# Mutating a minibinder against a Propionibacteriales acetyltransferase

The target is an acetyltransferase, N-acetylglutamate synthase, from Propionibacteriales.

Target sequence, possibly a single domain: MEIRLVEESEYDAVAALIVAVYVDGGFIPVEADYVNELRDTAGRAHDSEVWVALEDGLLLGTVTYCPAGSGHREVAQDGEGEFRMLAVDPSARGRGLGETLVRHCLARSQAAGDHAMALSTMEEMTGAHRIYGRLGFVRTPAKDWTPGRDVCLWAFRLDY

Starting binder sequence: MHLDFPIVRRGRTFQIRPTPDGELKFRVVVREGNEGGIYFVSVERIDDLMDAVIRAVEKYIAQ

Backbone model:
């Protein structure tokens, strides 16, 4: 298993994986404007860290770590990290890869001197909620928000 | 050329940023408290950007 920053030649594959998890998984309608946000790997890679997990050259997972100054941060405040767009290929489920990618983001945030991690995730993505609960994230309902009619995001926070 | 213009209008926060694909493509983020919208707009000339942003805002208001 290799975890590294995305290469430009992989942007389309990352977009396809995220859309497959979020849209084909039934969480977001294919016609929602937010699907364009899911596809914009180039935009995220420009101001953020798009991490990929590969095995034998196969893309199995991705997460975007949004450092201070990223235009893709949605809920984090000063001194907090944020990650978005966690997606794991269904064929790689049950291997702890989602938690591995989240722990990678936690390490990046702690190395940057942050005191907490923040995120927002789909209300319906209960598998992701279980990962966050096991890691010690707690709900921050005051930060919940709706970036579009069909997208309801629940906010979470982990203090280090 | 990449520009970052947070704009505030009638209690709404806007973020308008060029995309790295070059050309005249922009990511428009509208945030109003706990609601918002994220839109991608393309224009042929930079002079057309504000009309495109207005159309994105109108779409946000209509939802």
């Amino acid at each position: 298993m290799e975890i590294r920053l995305v290469e430009e030649s992989e942007y389309d594959a990352v977009a396809a994986l995220i859309v497959a998890v979020y849209v084909d998984g039934g969480f977001i309608p294919v016609e929602a404007d937010y699907v364009n946000e899911l596809r914009d790997t180039a935009g995220r890679a420009h101001d953020s860290e798009v991490w990929v997990a590969l095995e034998d050259g196969l893309l199995l997972g991705t997460v975007t770590y949004c450092p201070a100054g990223s235009g893709h941060r949605e809920v984090a405040q000063d001194g907090e990290g944020e990650f978005r767009m966690l997606a794991v290929d269904p064929s790689a489920r049950g291997r702890g890869l989602g938690e591995t990618l989240v722990r990678h983001c936690l390490a990046r945030s702690q190395a940057a001197g942050d005191h907490a991690m923040a995120l927002s995730t789909m209300e319906e993505m209960t598998g992701a909620h279980r990962i966050y609960g096991r890691l010690g994230f707690v709900r921050t309902p005051a930060k919940d928000w709706t970036p579009g009619r069909d997208v309801c995001l629940w906010a979470f926070r982990l203090d280090y | 050329m990449h520009l970052d213009f947070p704009i505030v209008r009638r209690g709404r926060t806007f973020q308008i940023r060029p995309t790295p694909d070059g050309e005249l493509k922009f990511r428009v983020v509208v945030r109003e408290g706990n609601e918002g919208g994220i839109y991608f707009v393309s224009v042929e000339r930079i002079d057309d950007l504000m009309d495109a942003v207005i159309r994105a805002v109108e779409k946000y208001i209509a939802q």

All structures here are computed models of the binder with its target, and all binding outcomes are predicted from them rather than measured.

## D21->E, I38->L, K59->R, Q63->E

Q: With the starting binder as the reference, what do its mutations D21->E, I38->L, K59->R and Q63->E do?

A: They are predicted to be severely damaging and are dropped. Binder I38, on strand 4, rests against target Y34, E37 and P147, where leucine's different branching may fit poorly. The salt bridge from binder K59 to target D33 could also be disturbed. The mutant has no reliable bound model, so these explanations are inferences.

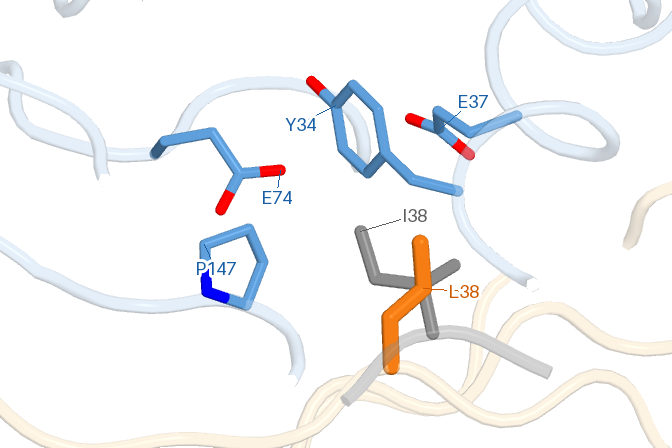
I38->L beside target Y34, E37 and P147, with the old side chain gray, the new one orange and target residues blue. These views use one predicted model apiece and draw its polar contacts as dashes; the text counts only contacts that most of the models share.

## I38->W, K59->H, Q63->Y

Q: How does the binder respond to the aromatic set I38->W, K59->H and Q63->Y?

A: Heavy damage is predicted, and the reference stands. Tryptophan may be too bulky for the space binder I38 fills, while a mostly neutral histidine would poorly replace the charge of binder K59 beside target D33. The mutant's placement is too uncertain to confirm either idea.

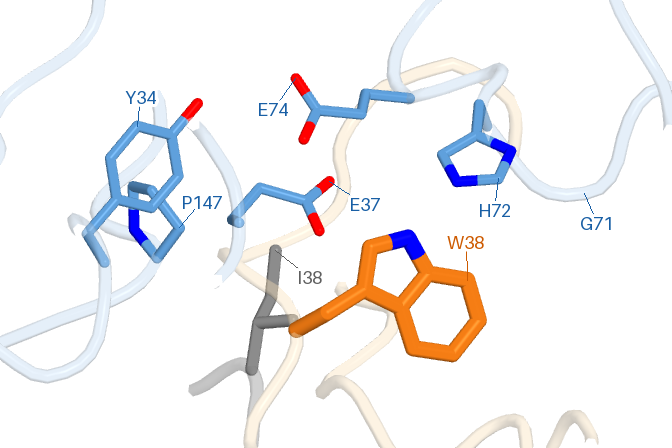
I38->W laid onto the reference pose, near target Y34, E37 and P147.

## Q15->T, R27->Q, Q63->W

Q: What follows from Q15->T, R27->Q and Q63->W?

A: The combination is predicted to be very damaging and is discarded. On strand 3, binder R27 forms a salt bridge with target E37, hydrogen-bonds to the target G71 backbone and lies against target H72. Glutamine lacks its charge and reach, a plausible cause, although the other mutations may contribute.

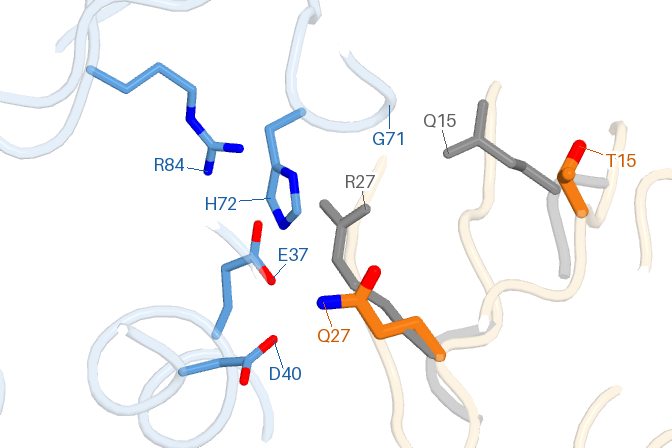
R27->Q and Q15->T overlaid on the reference pose, with target E37, G71 and H72.

## V8->T, D21->T, G22->A

Q: What is the effect of V8->T, D21->T and G22->A?

A: They are predicted to be strongly advantageous, and this mutant becomes the reference. On strand 2, binder D21 only grazes target A42, whereas T21 sits against target G43. Binder A22 gains a slight contact with target H46, and binder position 8 has no lasting contact before or after.

The pose also shifts. Binder R17 trades its salt bridge with target D47 for one with target E74, and gains hydrogen bonds to the target backbone at G71 and R73. Binder P20 leaves target A42 and G43. Removing a negative charge near an acidic helix may permit this seating, but no single mutation can take the credit.

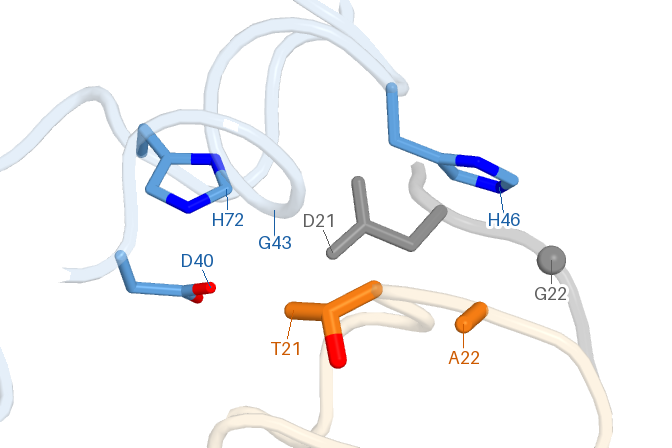
D21->T and G22->A near target G43 and H46, with the old binder laid onto the new pose.

## A22->S, R31->E, E35->R, F40->L

Q: How do A22->S, R31->E, E35->R and F40->L compare with the new reference?

A: They are predicted to be highly damaging, so none is kept. Binder R31 hydrogen-bonds to the backbone of target E74 and leans on target W145. Glutamate cannot donate that bond and may be repelled by the acidic surroundings. Leucine may also cover less of target N36, E37 and D40 than the ring of binder F40 does.

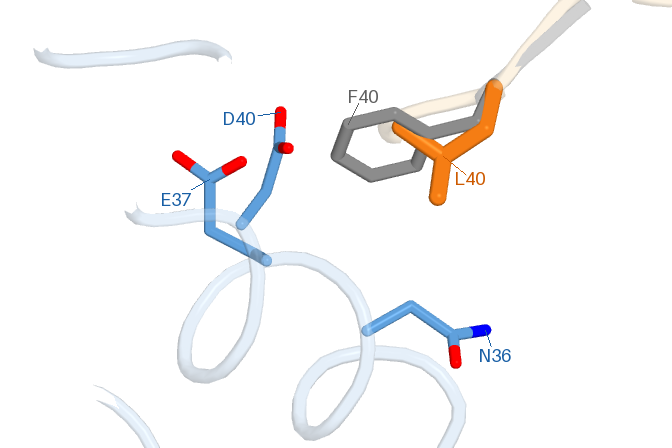
F40->L placed on the reference pose, beside target N36, E37 and D40.

## R17->K, P20->L, R27->K

Q: What happens with R17->K, P20->L and R27->K, which leave the charge unchanged?

A: Severe damage is predicted, leaving the reference in place. Binder R17 and R27 both combine salt bridges with hydrogen bonds to the target backbone around G71. Lysine's single amino group may not serve as many partners as arginine's broad guanidinium. Losing binder P20 could separately loosen the backbone of strand 2.

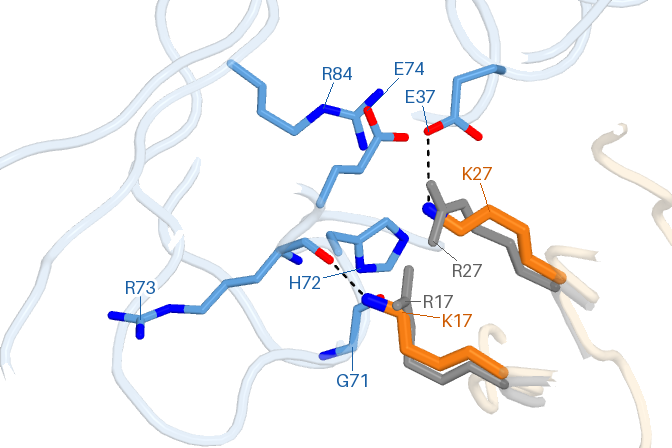
R27->K and R17->K with target E37, G71, R73 and E74.

## T19->I, T21->Y, E35->D, G37->E

Q: How does a mutant carrying T19->I, T21->Y, E35->D and G37->E fare?

A: The set is predicted to be very damaging and is put aside. Binder T19 hydrogen-bonds to the target G71 backbone, and isoleucine has no hydroxyl to offer. Tyrosine may crowd target G43, while replacing binder G37 adds bulk and charge near target P147.

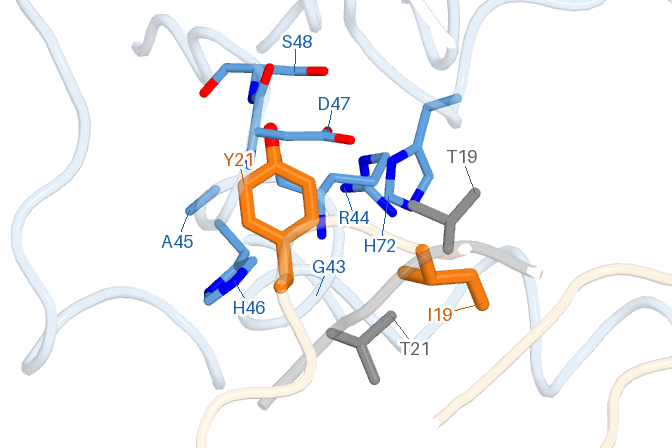
T21->Y and T19->I superposed on the reference pose, near target G43, H46 and H72.

## T21->S, E35->T, G36->L, I38->V

Q: What comes of combining T21->S, E35->T, G36->L and I38->V?

A: A large damaging effect is predicted, and the reference holds. The backbone of binder G36 hydrogen-bonds to the target backbone at T146 and G148, a close approach that may leave no room for a side chain. Valine also shortens binder I38, perhaps loosening its fit against target Y34 and P147.

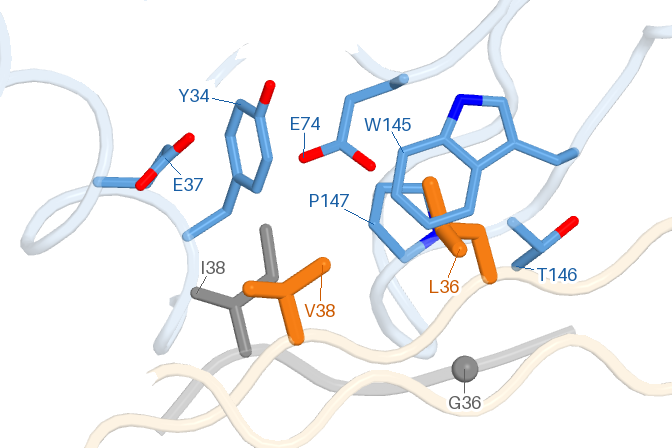
I38->V and G36->L on the reference pose, with target Y34, T146 and P147.

## R17->N, R27->Q, R31->H, E35->D

Q: Where do R17->N, R27->Q, R31->H and E35->D leave the binder?

A: They are predicted to be severely damaging and are not adopted. The replaced arginines all hydrogen-bond to the target loop from G71 to E74, and binder R17 and R27 also pair with target acids. Shorter, largely neutral side chains probably cannot maintain this network.

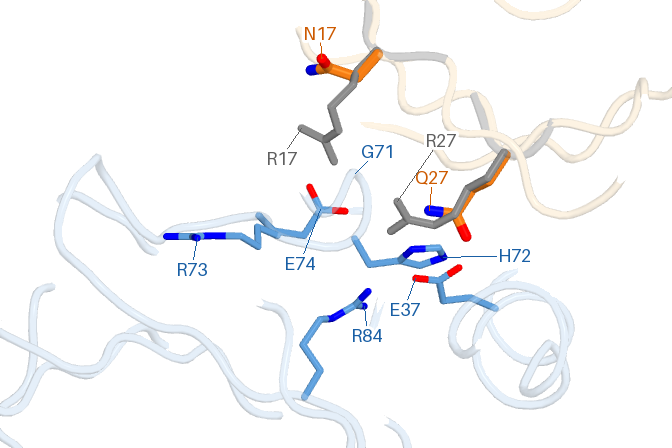
R27->Q and R17->N laid onto the reference pose, near target E37, G71, R73 and E74.

## T21->G, R27->E, R31->L

Q: What do T21->G, R27->E and R31->L do together?

A: The prediction is strongly damaging, so the reference remains. Reversing the charge of binder R27 would put an acid beside its former partners, target E37 and E74. Leucine cannot supply the side-chain hydrogen bond of binder R31, and glycine removes the side chain that meets target G43. Any of these could contribute.

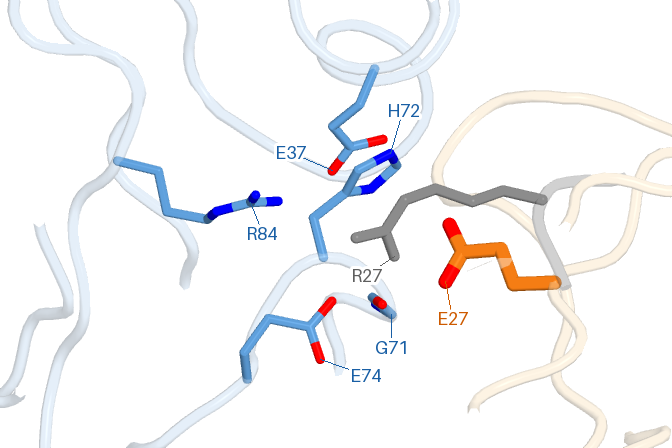
R27->E overlaid on the reference pose, with target E37, E74 and R84.

## R17->H, R31->I, F40->L

Q: How does the design respond to R17->H, R31->I and F40->L?

A: These mutations are predicted to be highly damaging and are dropped. Histidine probably falls short of the salt bridge between binder R17 and target E74. Isoleucine could still touch target W145, but its side chain cannot hydrogen-bond. F40->L again accompanies a change at binder R31, so its own cost is unknown.

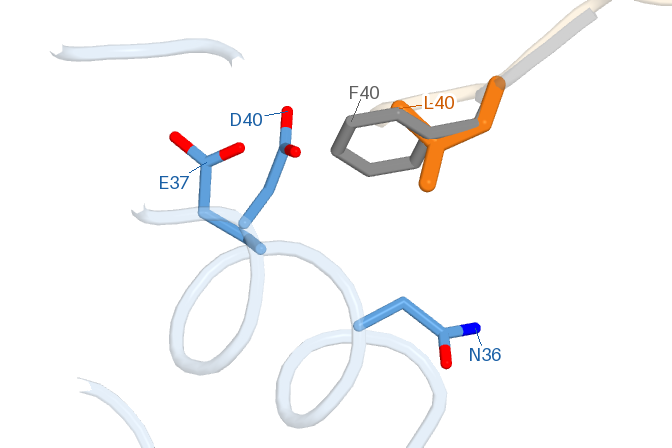
F40->L on the reference pose, next to target N36, E37 and D40.

## T21->Y, L24->N, V29->K, G36->K

Q: What is expected of T21->Y, L24->N, V29->K and G36->K?

A: Major damage is predicted, and the reference is unchanged. Tyrosine enlarges binder T21 where it meets target G43, and lysine at binder position 36 may obstruct backbone pairing with target T146 and G148. Binder V29 only brushes target E74, and any attraction a lysine adds there does not rescue the set.

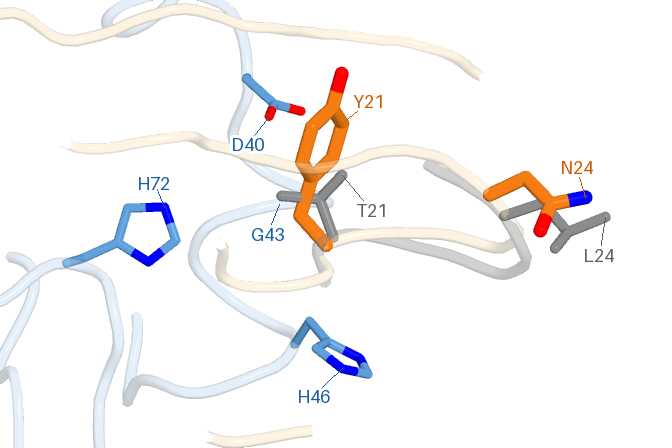
T21->Y and L24->N with target D40, G43, H46 and H72.

## P20->D, T21->R, G36->N

Q: What results from P20->D, T21->R and G36->N?

A: The trio is predicted to be very damaging and is discarded. Binder P20 makes only light contact with target H46, but its rigidity may help position binder T21, where arginine could be too long. Asparagine can adopt some of glycine's backbone shapes, yet it still adds bulk near target T146 and G148.

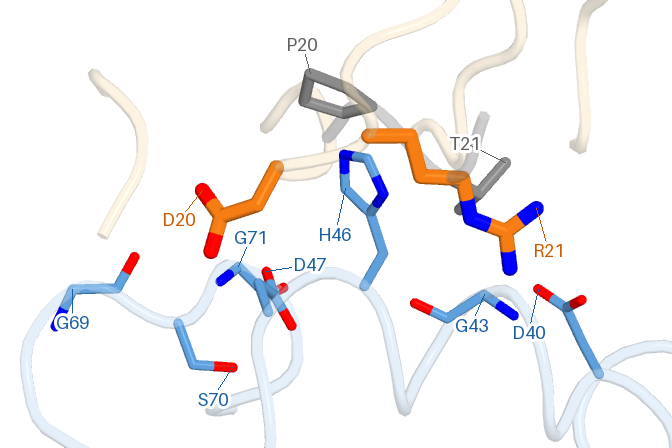
T21->R and P20->D superposed on the reference pose, near target G43, H46 and D47.

## R17->L, T21->A, G36->E

Q: How do R17->L, T21->A and G36->E affect the complex?

A: They are predicted to be severely damaging, and the reference stays. Leucine offers neither the charge nor the hydrogen bonds that binder R17 directs at target G71, R73 and E74. Alanine is unlikely to crowd target G43, though it may lose contact there, and glutamate may upset the backbone pairing of binder G36.

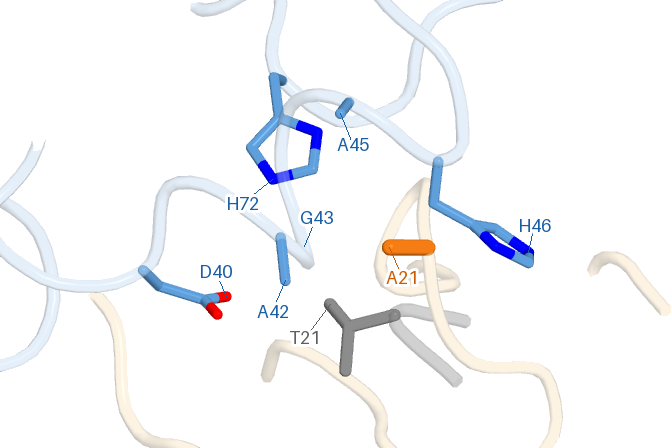
T21->A placed on the reference pose, beside target A42, G43 and H46.

## R17->Y, T21->Q, I38->V

Q: What happens when the binder takes R17->Y, T21->Q and I38->V?

A: Heavy damage is predicted, so none carries forward. Tyrosine removes the positive charge facing target E74, glutamine lengthens the side chain facing target G43, and valine trims the one beside target Y34 and P147. With separate patches altered together, the loss cannot be assigned to one.

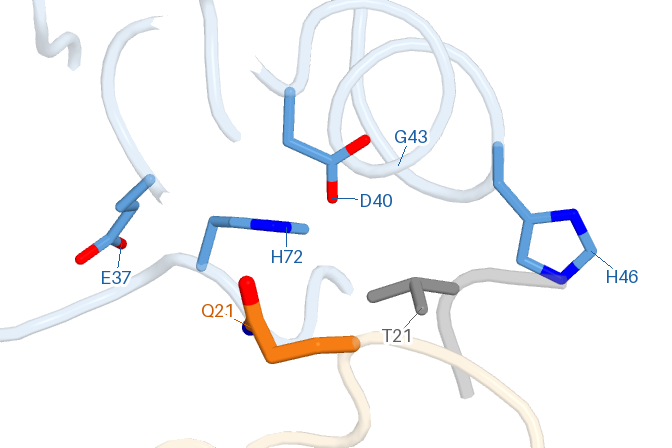
T21->Q with target D40, G43, H46 and H72.

## T21->Y, G37->D, M50->F, K59->E

Q: How does the set T21->Y, G37->D, M50->F and K59->E fare?

A: It is predicted to be strongly damaging and is not kept. Tyrosine may again crowd target G43, and aspartate may distort binder strand 4 near target P147. Binder M50 and K59, both on the helix, have no persistent target contact in this reference, so any effect of theirs might come through folding or overall charge.

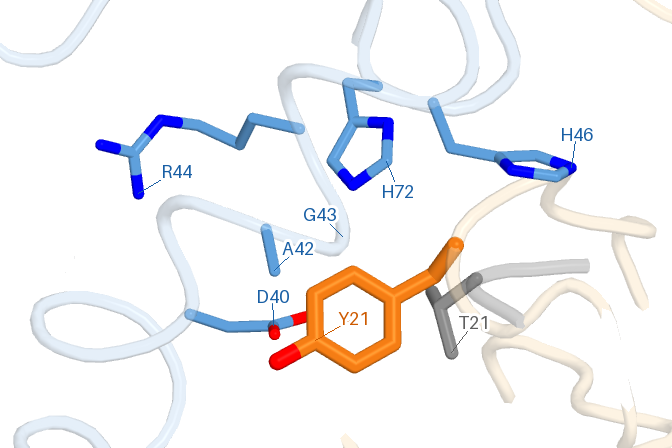
T21->Y laid onto the reference pose, near target G43, R44 and H46.

## R17->K, V29->A, R31->E

Q: What is the outcome of R17->K, V29->A and R31->E?

A: The mutations are predicted to be highly damaging, and the reference stands. All three binder positions touch target E74, although V29 does so only lightly. Lysine retains charge with less hydrogen-bonding range, and glutamate brings a like charge toward that acid, so the hold on this loop probably weakens.

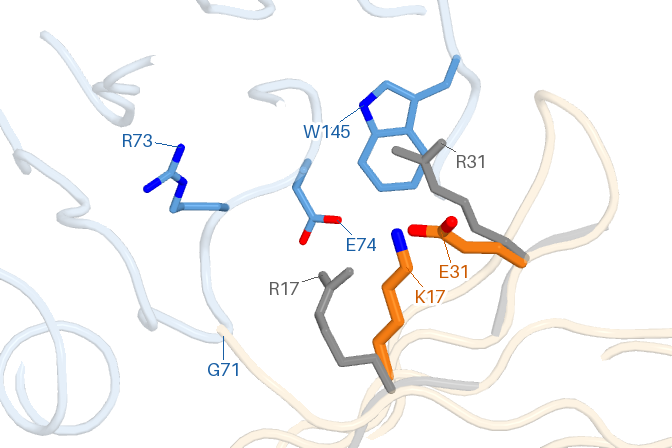
R17->K and R31->E overlaid on the reference pose, with target G71, R73, E74 and W145.

## R17->K, R31->F, E35->P, F40->L

Q: What do R17->K, R31->F, E35->P and F40->L bring about?

A: Severe damage is predicted, and the set is dropped. Phenylalanine might stack on target W145, but it cannot replace the hydrogen bond from binder R31 to the target E74 backbone. Proline could bend strand 4 between binder N34 and G36, which both pair with the target backbone. R17->K and F40->L may add to the loss.

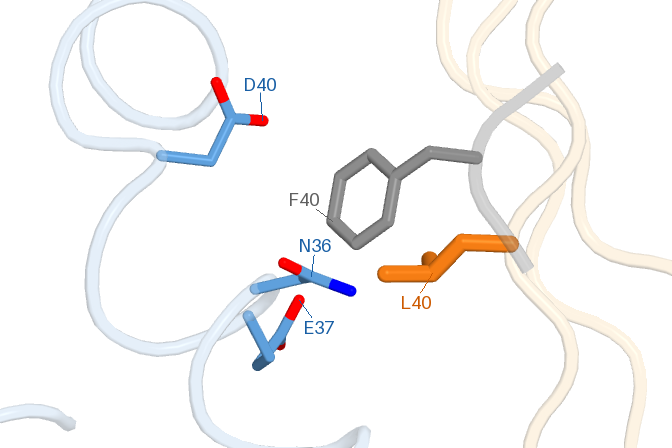
F40->L superposed on the reference pose, alongside target N36, E37 and D40.

## P18->T, E35->R, I46->L, D47->E

Q: How does the binder respond to P18->T, E35->R, I46->L and D47->E?

A: The set is predicted to be advantageous, and this mutant becomes the reference. Binder position 35 skims target T146 as either glutamate or arginine, and the other mutated positions have no lasting target contact before or after. Binder R17 even loses its salt bridge with target E74, so the contacts do not explain the gain. A more positive binder may suit this acidic site, but that is conjecture.

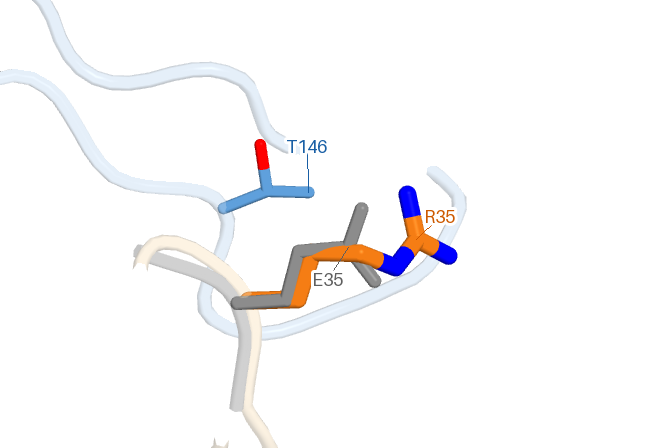
E35->R beside target T146.

## The resulting design

This mutant is the best overall and is predicted to bind far better than the start. It carries V8->T, P18->T, D21->T, G22->A, E35->R, I46->L and D47->E.

Final binder sequence: MHLDFPITRRGRTFQIRTTPTAELKFRVVVREGNRGGIYFVSVERLEDLMDAVIRAVEKYIAQ

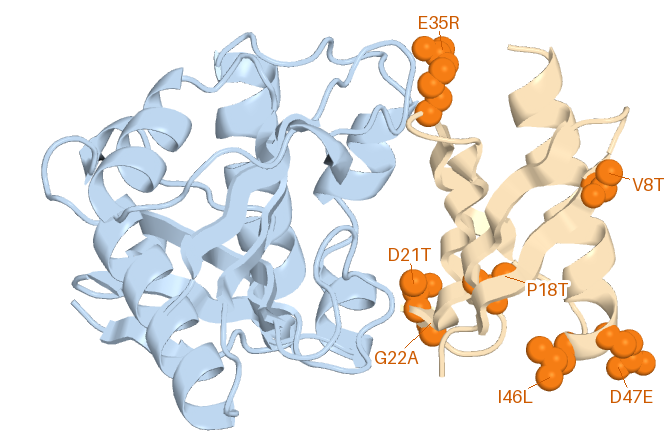
The whole final complex, with the target pale blue, the binder pale orange and side chains that differ from the start as orange spheres.

## What this target wants from a binder

The predictions favor arginine at binder positions 17, 27 and 31, where long, positive side chains can hydrogen-bond to the target backbone from G71 to E74. Binder R27 also forms salt bridges with target E37 and E74, while binder H2 and T19 add hydrogen bonds at target G69 and G71.

They also favor backbone pairing from binder N34 and G36 to the target loop around T146, with glycine retained at 36. Nearby, binder V29 and R31 cover target W145, the branched binder I38 fits against target Y34 and P147, and the aromatic binder F40 lies over target N36, E37 and D40. A small, neutral threonine at binder position 21 appears to suit target G43.

The predictions argue against replacing the arginines, adding bulk at binder positions 21 or 36, or reshaping binder I38 or F40. These cautions are inferences, because every damaging mutant combines several mutations and none yields a dependable bound structure.